Student: How does a small helical protein grip a surface where charged side chains, hydrophobic groups and bare backbone lie side by side? That is the problem posed by this site on a carboxymuconolactone decarboxylase family protein from the Bacteroidota/Chlorobiota group.

The target sequence is: MKSRMNINEAEPRIYKAMLIADKQIKEFDINAMLKELIKIRVSQINGCGYCIDYHSNDALALGESTQRLLALSAWWETPFYSDGERAALKLAEEVTRIYGHGVSDETYEQALKHFGKQGLAQIIFIAITTNSWNRIAIPVHMVAGVD

The starting minibinder, of 94 residues, is: SWRSARNRPLMRELAELTKQFQAAFRAGDKRRQAEVIDETVEVFERMGLDDGVERHEAFEPIAEELILTRKERISFFIGVNRRAREVAEEEARR

The two are predicted to dock like this:
């Protein structure tokens, strides 16, 4: 499988803008492991293999287990995630599938309960930014497993 | 936290071990990589860092200073976390 183009070479301002967002996310109070779980889950929903591979390796480098990573695509069917993680994942799913009736009151309220206003805003932004990266990577066939 | 003055000598040890891993990785010396990983886990234990996120936070400024590639960073820290888990499991079985 070959990339269709190197989008950073074709239009460098795209990466510049996206890396600014990534830098802000790095400073967020959200637990670093939870950030990676959100990124992986969003990427699973969108079918972005490049992003799944990238963020799964980041999660492993933070100490994530293969059990939790393998089960993440069906997280609601397993006991492996905390209530806070479940609330964040559900919010990220509904932000990703925004066309399905937006974000339900229950999902919003559970995320608010666990993370407060600031943390909830941070989770929304992580989900939005990951969706954007997926939508860059997929059309140009960015290749997983390559640096 | 890892930033405490108490941990400054240990942070210097971590930086040296990271440099040694980088050299071993570039040389393809897997036995040396494993030896460095073992020593690195011992340094993290002496720092009291039992959590992979905390270990990675302590490591990140060293990786930036030494200009580690993504492959080097990922390979090193997946190895560190795997080995740290093995050591913890061995100790729990006692």

Tutor: Each kind of surface needs its own partner, since a polar group taken out of water is costly unless it finds a new hydrogen bond. Every structure here is predicted, and every verdict on binding is computed from those structures rather than measured.

The binder presents helices 3 and 4 to the target, mainly to the helical stretch from Tyr54 to Leu62 and the loop beginning at Gly63. Each trial is compared with the reference, meaning the best design so far, which is initially the starting sequence.

Student: What does Gly52→Trp do in the binder's helix 3?

Tutor: The modelled interface deteriorates sharply. Gly52 only grazes target Leu62, and with tryptophan there the binder has no reliable placement. A large ring probably cannot fit where glycine lets the helix approach closely.

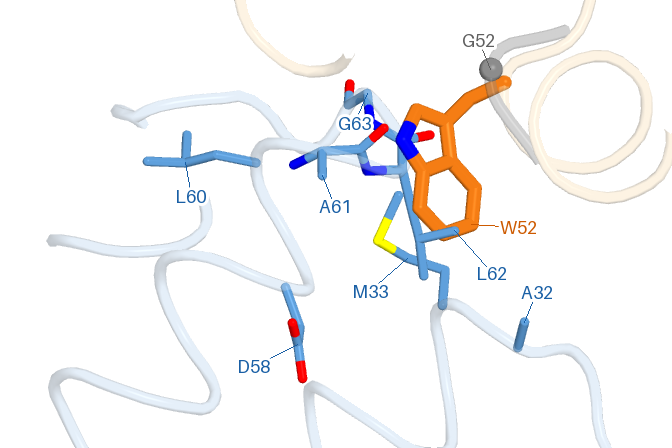
Gly52→Trp laid onto the reference pose, with the old residue gray, the new one orange and target residues, including Ala61, Leu62 and Gly63, blue. These views use one predicted model apiece and draw its polar contacts as dashes; the text follows the consensus of the predictions, so the two can differ.

Student: And Glu60→Asn, further along that helix?

Tutor: The modelled interface deteriorates. Glu60 forms a salt bridge with target Lys26, whereas the shorter, neutral asparagine keeps no steady contact. Binder His56 also loses its packing against target Ala61. The charge pair appears useful even though binder Glu64 pairs with the same lysine.

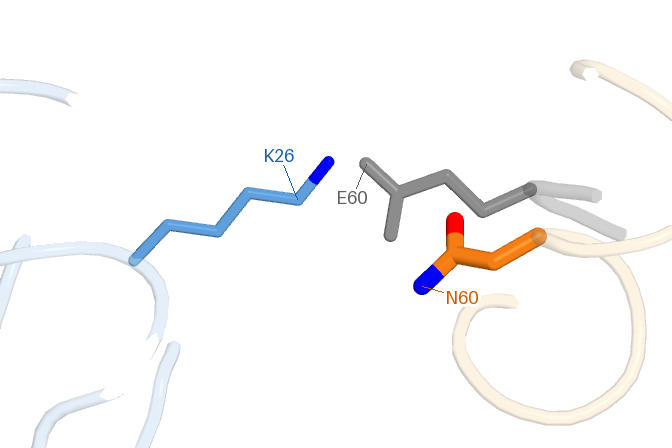
Glu60→Asn, shown with target Lys26.

Student: On helix 4, what happens with Ile74→Glu?

Tutor: There is a large deterioration in the modelled interface. Ile74 rests against target Asn57, but the glutamate variant cannot be placed with confidence. Plausibly, a carboxylate is hard to bury here, especially near the target's acidic Asp58.

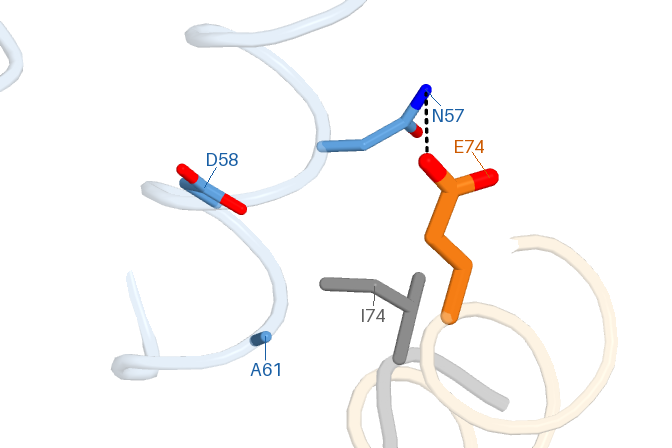
Ile74→Glu beside target Asn57, Asp58 and Ala61.

Student: How does Arg70→Asn fare?

Tutor: The modelled interface deteriorates greatly. From helix 4, Arg70 hydrogen-bonds to the backbone of target Tyr54, lies against that residue and forms a salt bridge with Asp58. Asparagine is polar but lacks both the reach and the charge, which may be why no dependable pose emerges.

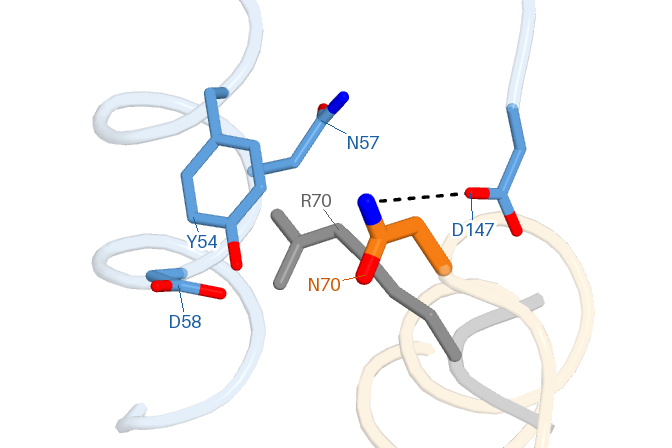
Arg70→Asn with target Tyr54, Asn57, Asp58 and Asp147.

Student: What about Arg70→Ile?

Tutor: Again the modelled interface deteriorates severely, leaving the binder's position uncertain. Isoleucine offers a hydrocarbon surface, but its side chain can reproduce neither arginine's hydrogen bond to target Tyr54 nor its pairing with Asp58. Hydrophobic character alone seems insufficient.

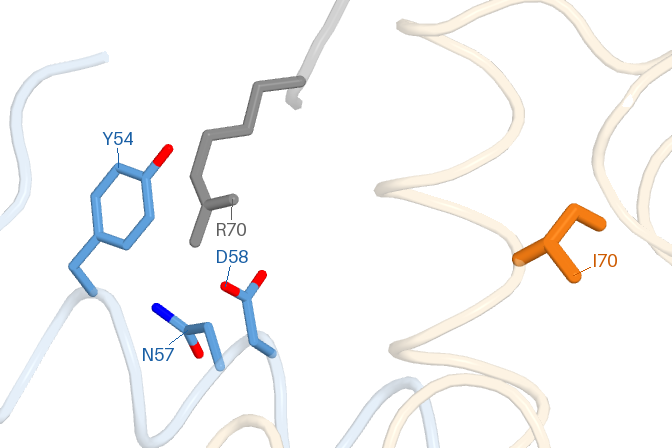
Arg70→Ile laid onto the reference pose, near target Tyr54, Asn57 and Asp58.

Student: What comes of Asn81→Leu?

Tutor: It makes the modelled interface deteriorate steeply. Asn81, on helix 4, hydrogen-bonds to the backbone of target Leu60 and Ala61 and touches Gly63. The end of a helix typically leaves backbone carbonyls available to a donor. Leucine is similar in size but its side chain cannot donate, a likely reason the variant finds no convincing pose.

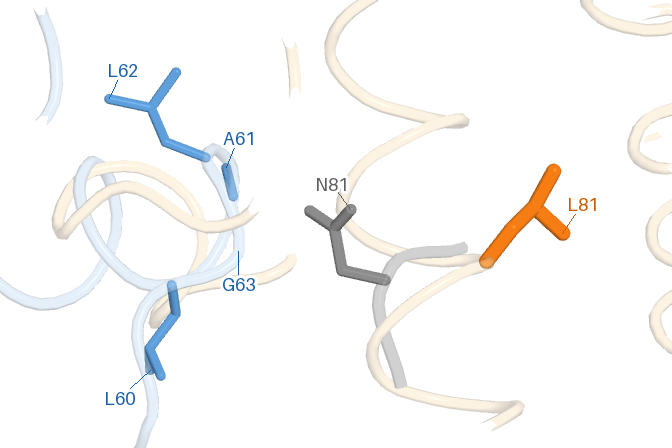
Asn81→Leu laid onto the reference pose, with target Leu60 through Gly63.

Student: Suppose His56→Val and Arg70→Met come together?

Tutor: The modelled interface deteriorates markedly, and no trustworthy arrangement remains. In the reference, His56 on helix 3 covers target Ala61 and Leu62, while Arg70 holds Tyr54 and Asp58. Given the earlier trials, losing arginine could be enough to explain this, so valine's own effect is unknown.

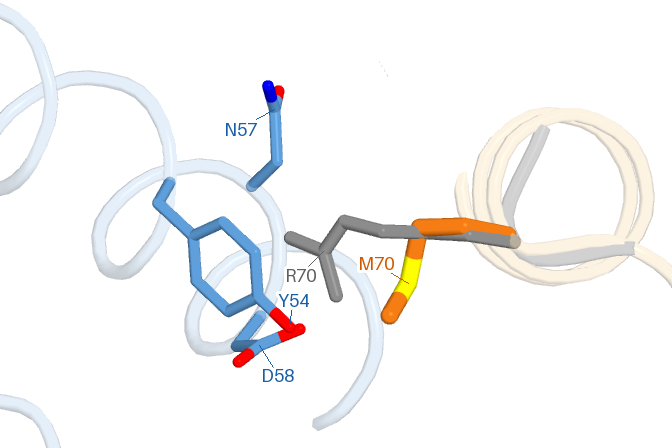
Arg70→Met laid onto the reference pose, beside target Tyr54, Asn57 and Asp58.

Student: What does Ile74→Arg give?

Tutor: A large deterioration of the modelled interface. Isoleucine's packing against target Asn57 gives way to an unresolved pose. Since both charges fare badly here, repulsion from Asp58 cannot be the whole explanation. The position more likely needs a compact, nonpolar side chain.

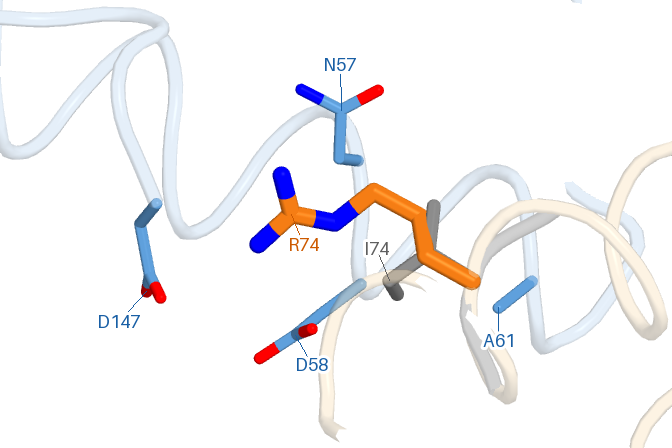
Ile74→Arg with target Asn57, Asp58, Ala61 and Asp147.

Student: And His56→Met on its own?

Tutor: The modelled interface is essentially unchanged. Methionine lies against target Ala61 and Leu62 just as histidine does, and binder Val53 gains packing against Leu62 without a clear benefit. Histidine's polar ring seems dispensable, but the starting design stays the reference.

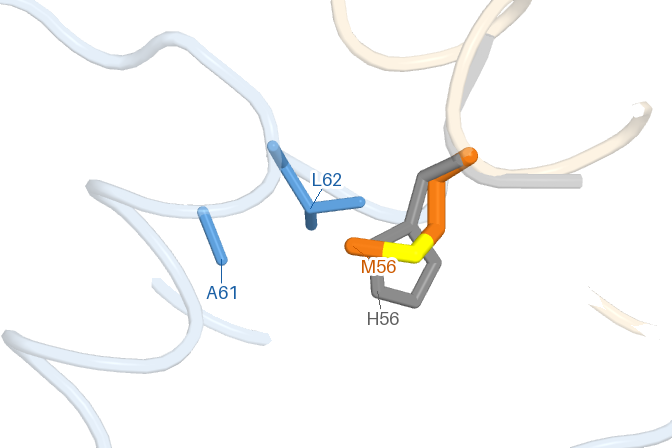
His56→Met beside target Ala61 and Leu62.

Student: How about Arg70→Asp?

Tutor: The modelled interface deteriorates heavily, with no secure placement for the binder. Aspartate is too short to mimic arginine's contacts with target Tyr54, and it would bring a negative charge toward Asp58, where the reference has a salt bridge. That fits a need for a long, positive side chain.

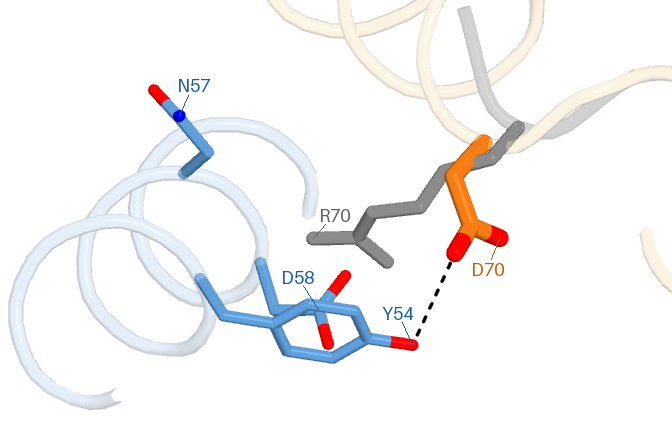
Arg70→Asp near target Tyr54, Asn57 and Asp58.

Student: What happens with His56→Trp?

Tutor: The modelled interface improves, and this variant becomes the reference. Tryptophan meets the same target residues as histidine, Ala61 and Leu62, so no new partner explains the gain. Its broader ring may cover that hydrophobic patch more fully.

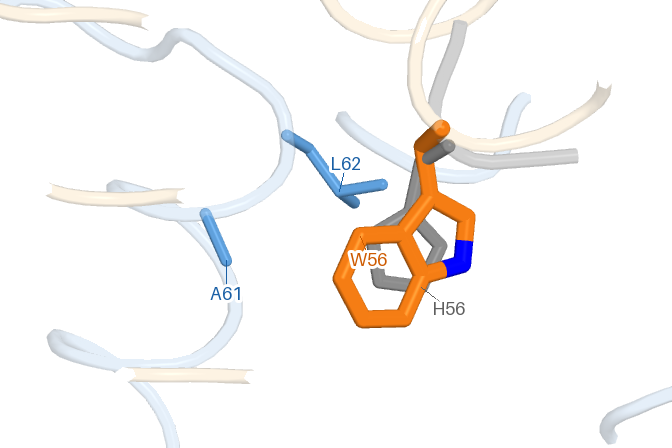
His56→Trp with target Ala61 and Leu62.

Student: With Trp56 in place, what do Val53→Ala and Lys71→Ile do?

Tutor: Together they make the modelled interface deteriorate sharply. Val53, on helix 3, has a backbone-to-backbone hydrogen bond with target Leu62, which alanine merely brushes. Position 71, on helix 4, hardly reaches target Asp147 as either lysine or isoleucine. Valine may help seat the backbone for its bond, but this trial cannot separate the mutations.

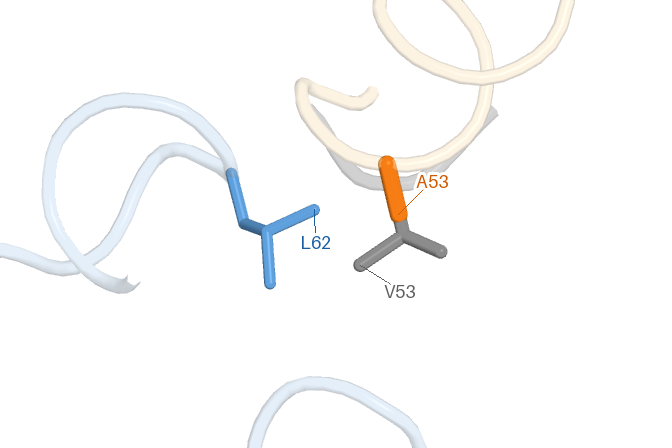
Val53→Ala beside target Leu62.

Student: What about Gly52→Ala with Phe77→Leu?

Tutor: The modelled interface deteriorates by a wide margin. Alanine skims target Ala61 and Gly63 as well as Leu62, and leucine, on helix 4, keeps phenylalanine's contact with Ala61. The losses lie elsewhere in the binder: Val53 loses its backbone bond to Leu62, Asn81 its packing against Gly63, and Arg85 its hydrogen bond to the Gly63 backbone. Even a methyl group at position 52 might shift the binder, though leucine could also contribute.

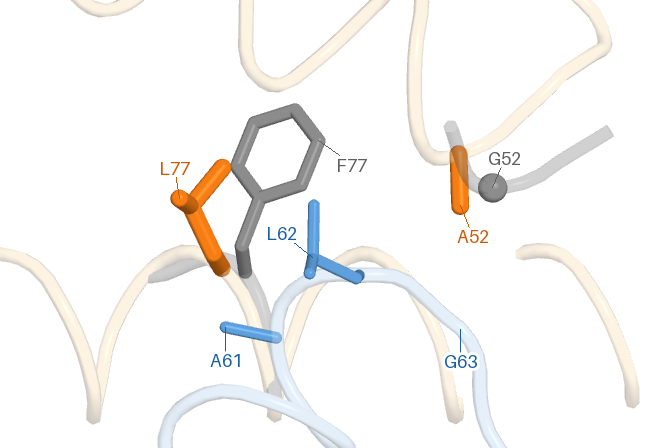
Gly52→Ala and Phe77→Leu with target Ala61, Leu62 and Gly63.

Student: And Phe77→Met with Asn81→Gln?

Tutor: The modelled interface improves, so both join Trp56 in the reference. Methionine preserves the packing against target Ala61. Glutamine gives up asparagine's hydrogen bond to the Leu60 backbone but keeps the one to Ala61, and it lies against Ala61 and Leu62 as well as Gly63. A longer amide may add packing while remaining a donor, although neither mutation can take the credit alone.

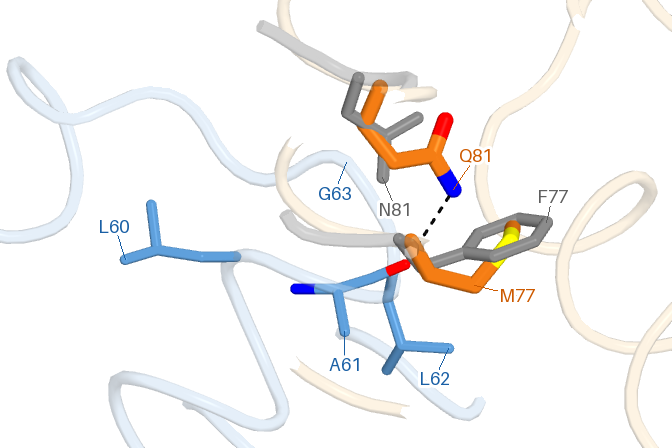
Phe77→Met and Asn81→Gln with target Leu60 through Gly63.

Student: What does Ser4→Ala do?

Tutor: The modelled interface holds about level, and the reference keeps serine. This position sits in a binder loop, where neither residue makes a lasting contact with the target.

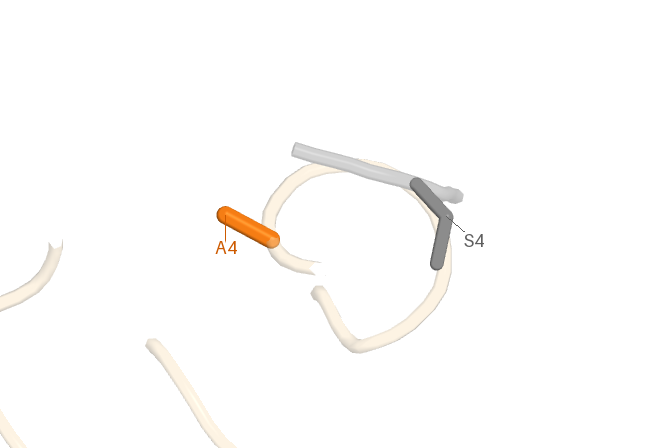
Ser4→Ala with the old binder laid onto the new pose and no target residue close enough to draw.

Student: How does Arg85→His fare?

Tutor: With that mutation the modelled interface deteriorates. Arg85 extends from helix 4 to hydrogen-bond with the backbone of target Gly63 and rest against Ser65. Histidine only leans on Gly63, presumably because it is too short to make the same bond to the loop.

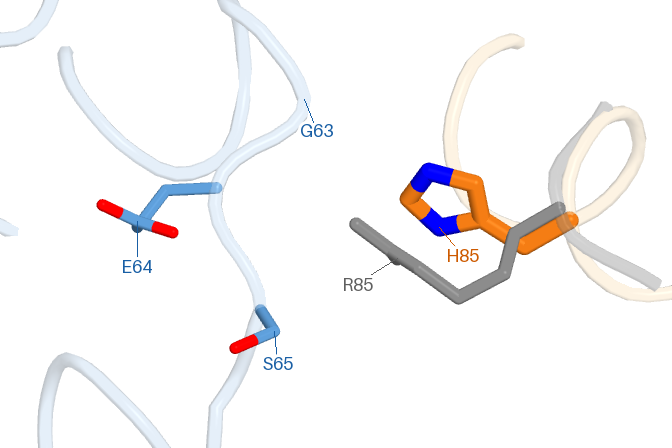
Arg85→His beside target Gly63, Glu64 and Ser65.

Student: What follows from Gly52→Leu with Trp56→Ile?

Tutor: A severe deterioration of the modelled interface. The reference has glycine just touching target Leu62 and tryptophan covering Ala61 and Leu62, while the variant has no credible pose. Crowding at position 52 would agree with the other trials there, but removing the ring at 56 may matter too.

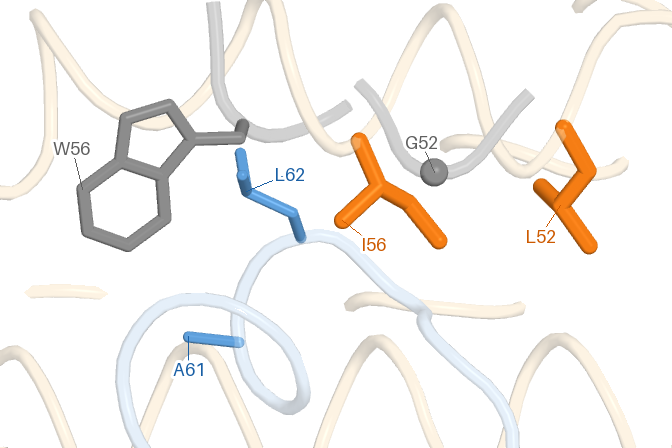
Gly52→Leu and Trp56→Ile laid onto the reference pose, near target Ala61 and Leu62.

Student: And Trp56→Tyr?

Tutor: The modelled interface improves, making this the reference. Tyrosine sits against target Ala61 and Leu62, as tryptophan does, so the contacts do not explain the difference. Its ring may simply fit better; size alone evidently does not set the order.

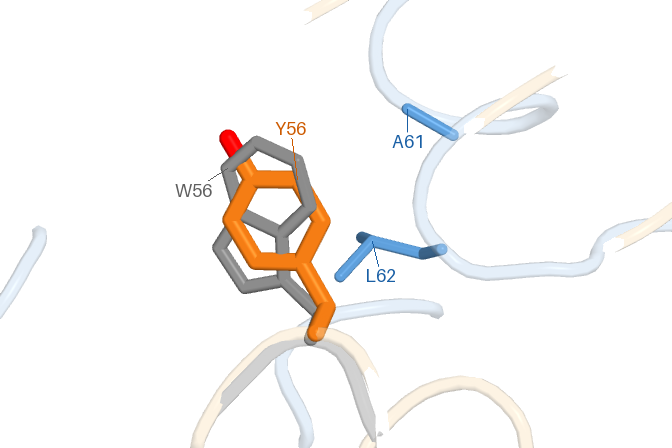
Trp56→Tyr with target Ala61 and Leu62.

Student: Which design ranks best overall?

Tutor: The one carrying His56→Tyr, Phe77→Met and Asn81→Gln relative to the start. Its modelled interface improves greatly on the starting one and is predicted with confidence.

Its sequence is: SWRSARNRPLMRELAELTKQFQAAFRAGDKRRQAEVIDETVEVFERMGLDDGVERYEAFEPIAEELILTRKERISFMIGVQRRAREVAEEEARR

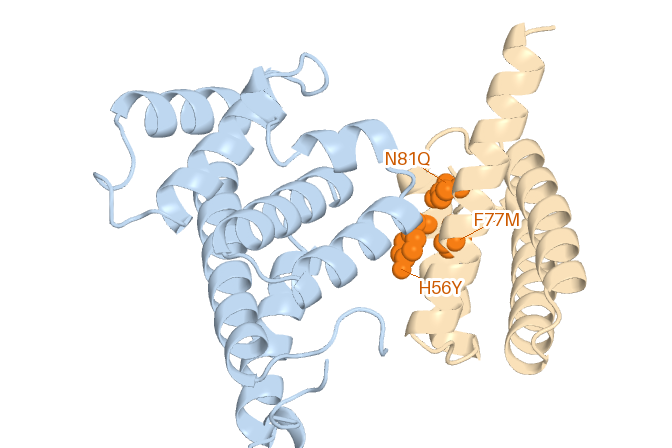
The whole final complex, with the target pale blue, the binder pale orange and the changed side chains Tyr56, Met77 and Gln81 as orange spheres.

Student: So what does this target want from a binder?

Tutor: The predictions favor close packing around the end of the target helix, combined with hydrogen bonds to its backbone. On the binder, an aromatic side chain at 56, with tyrosine the best of those tried, covers target Ala61 and Leu62. Nonpolar Ile74 meets target Asn57, Met77 meets Ala61, and Ile78, which no trial varies, meets Leu60 and Ala61. The backbone of binder Val53, the amide of Gln81 and the long side chain of Arg85 bond to the target backbone at Leu62, Ala61 and Gly63, respectively.

Around that patch, they favor complementary charges with enough reach. Binder Arg70 pairs with target Asp58 while holding Tyr54, and Glu60 and Glu64 pair with target Lys26. Binder Lys71 also reaches target Val146 and Asp147, though its separate value is untested.

They argue against bulk at binder Gly52, either charge at 74, leucine in place of the amide at 81, and shorter substitutes for Glu60, Arg70 or Arg85. The predicted preference is for refining the fit around target Ala61 and Leu62 while keeping the surrounding polar anchors in place.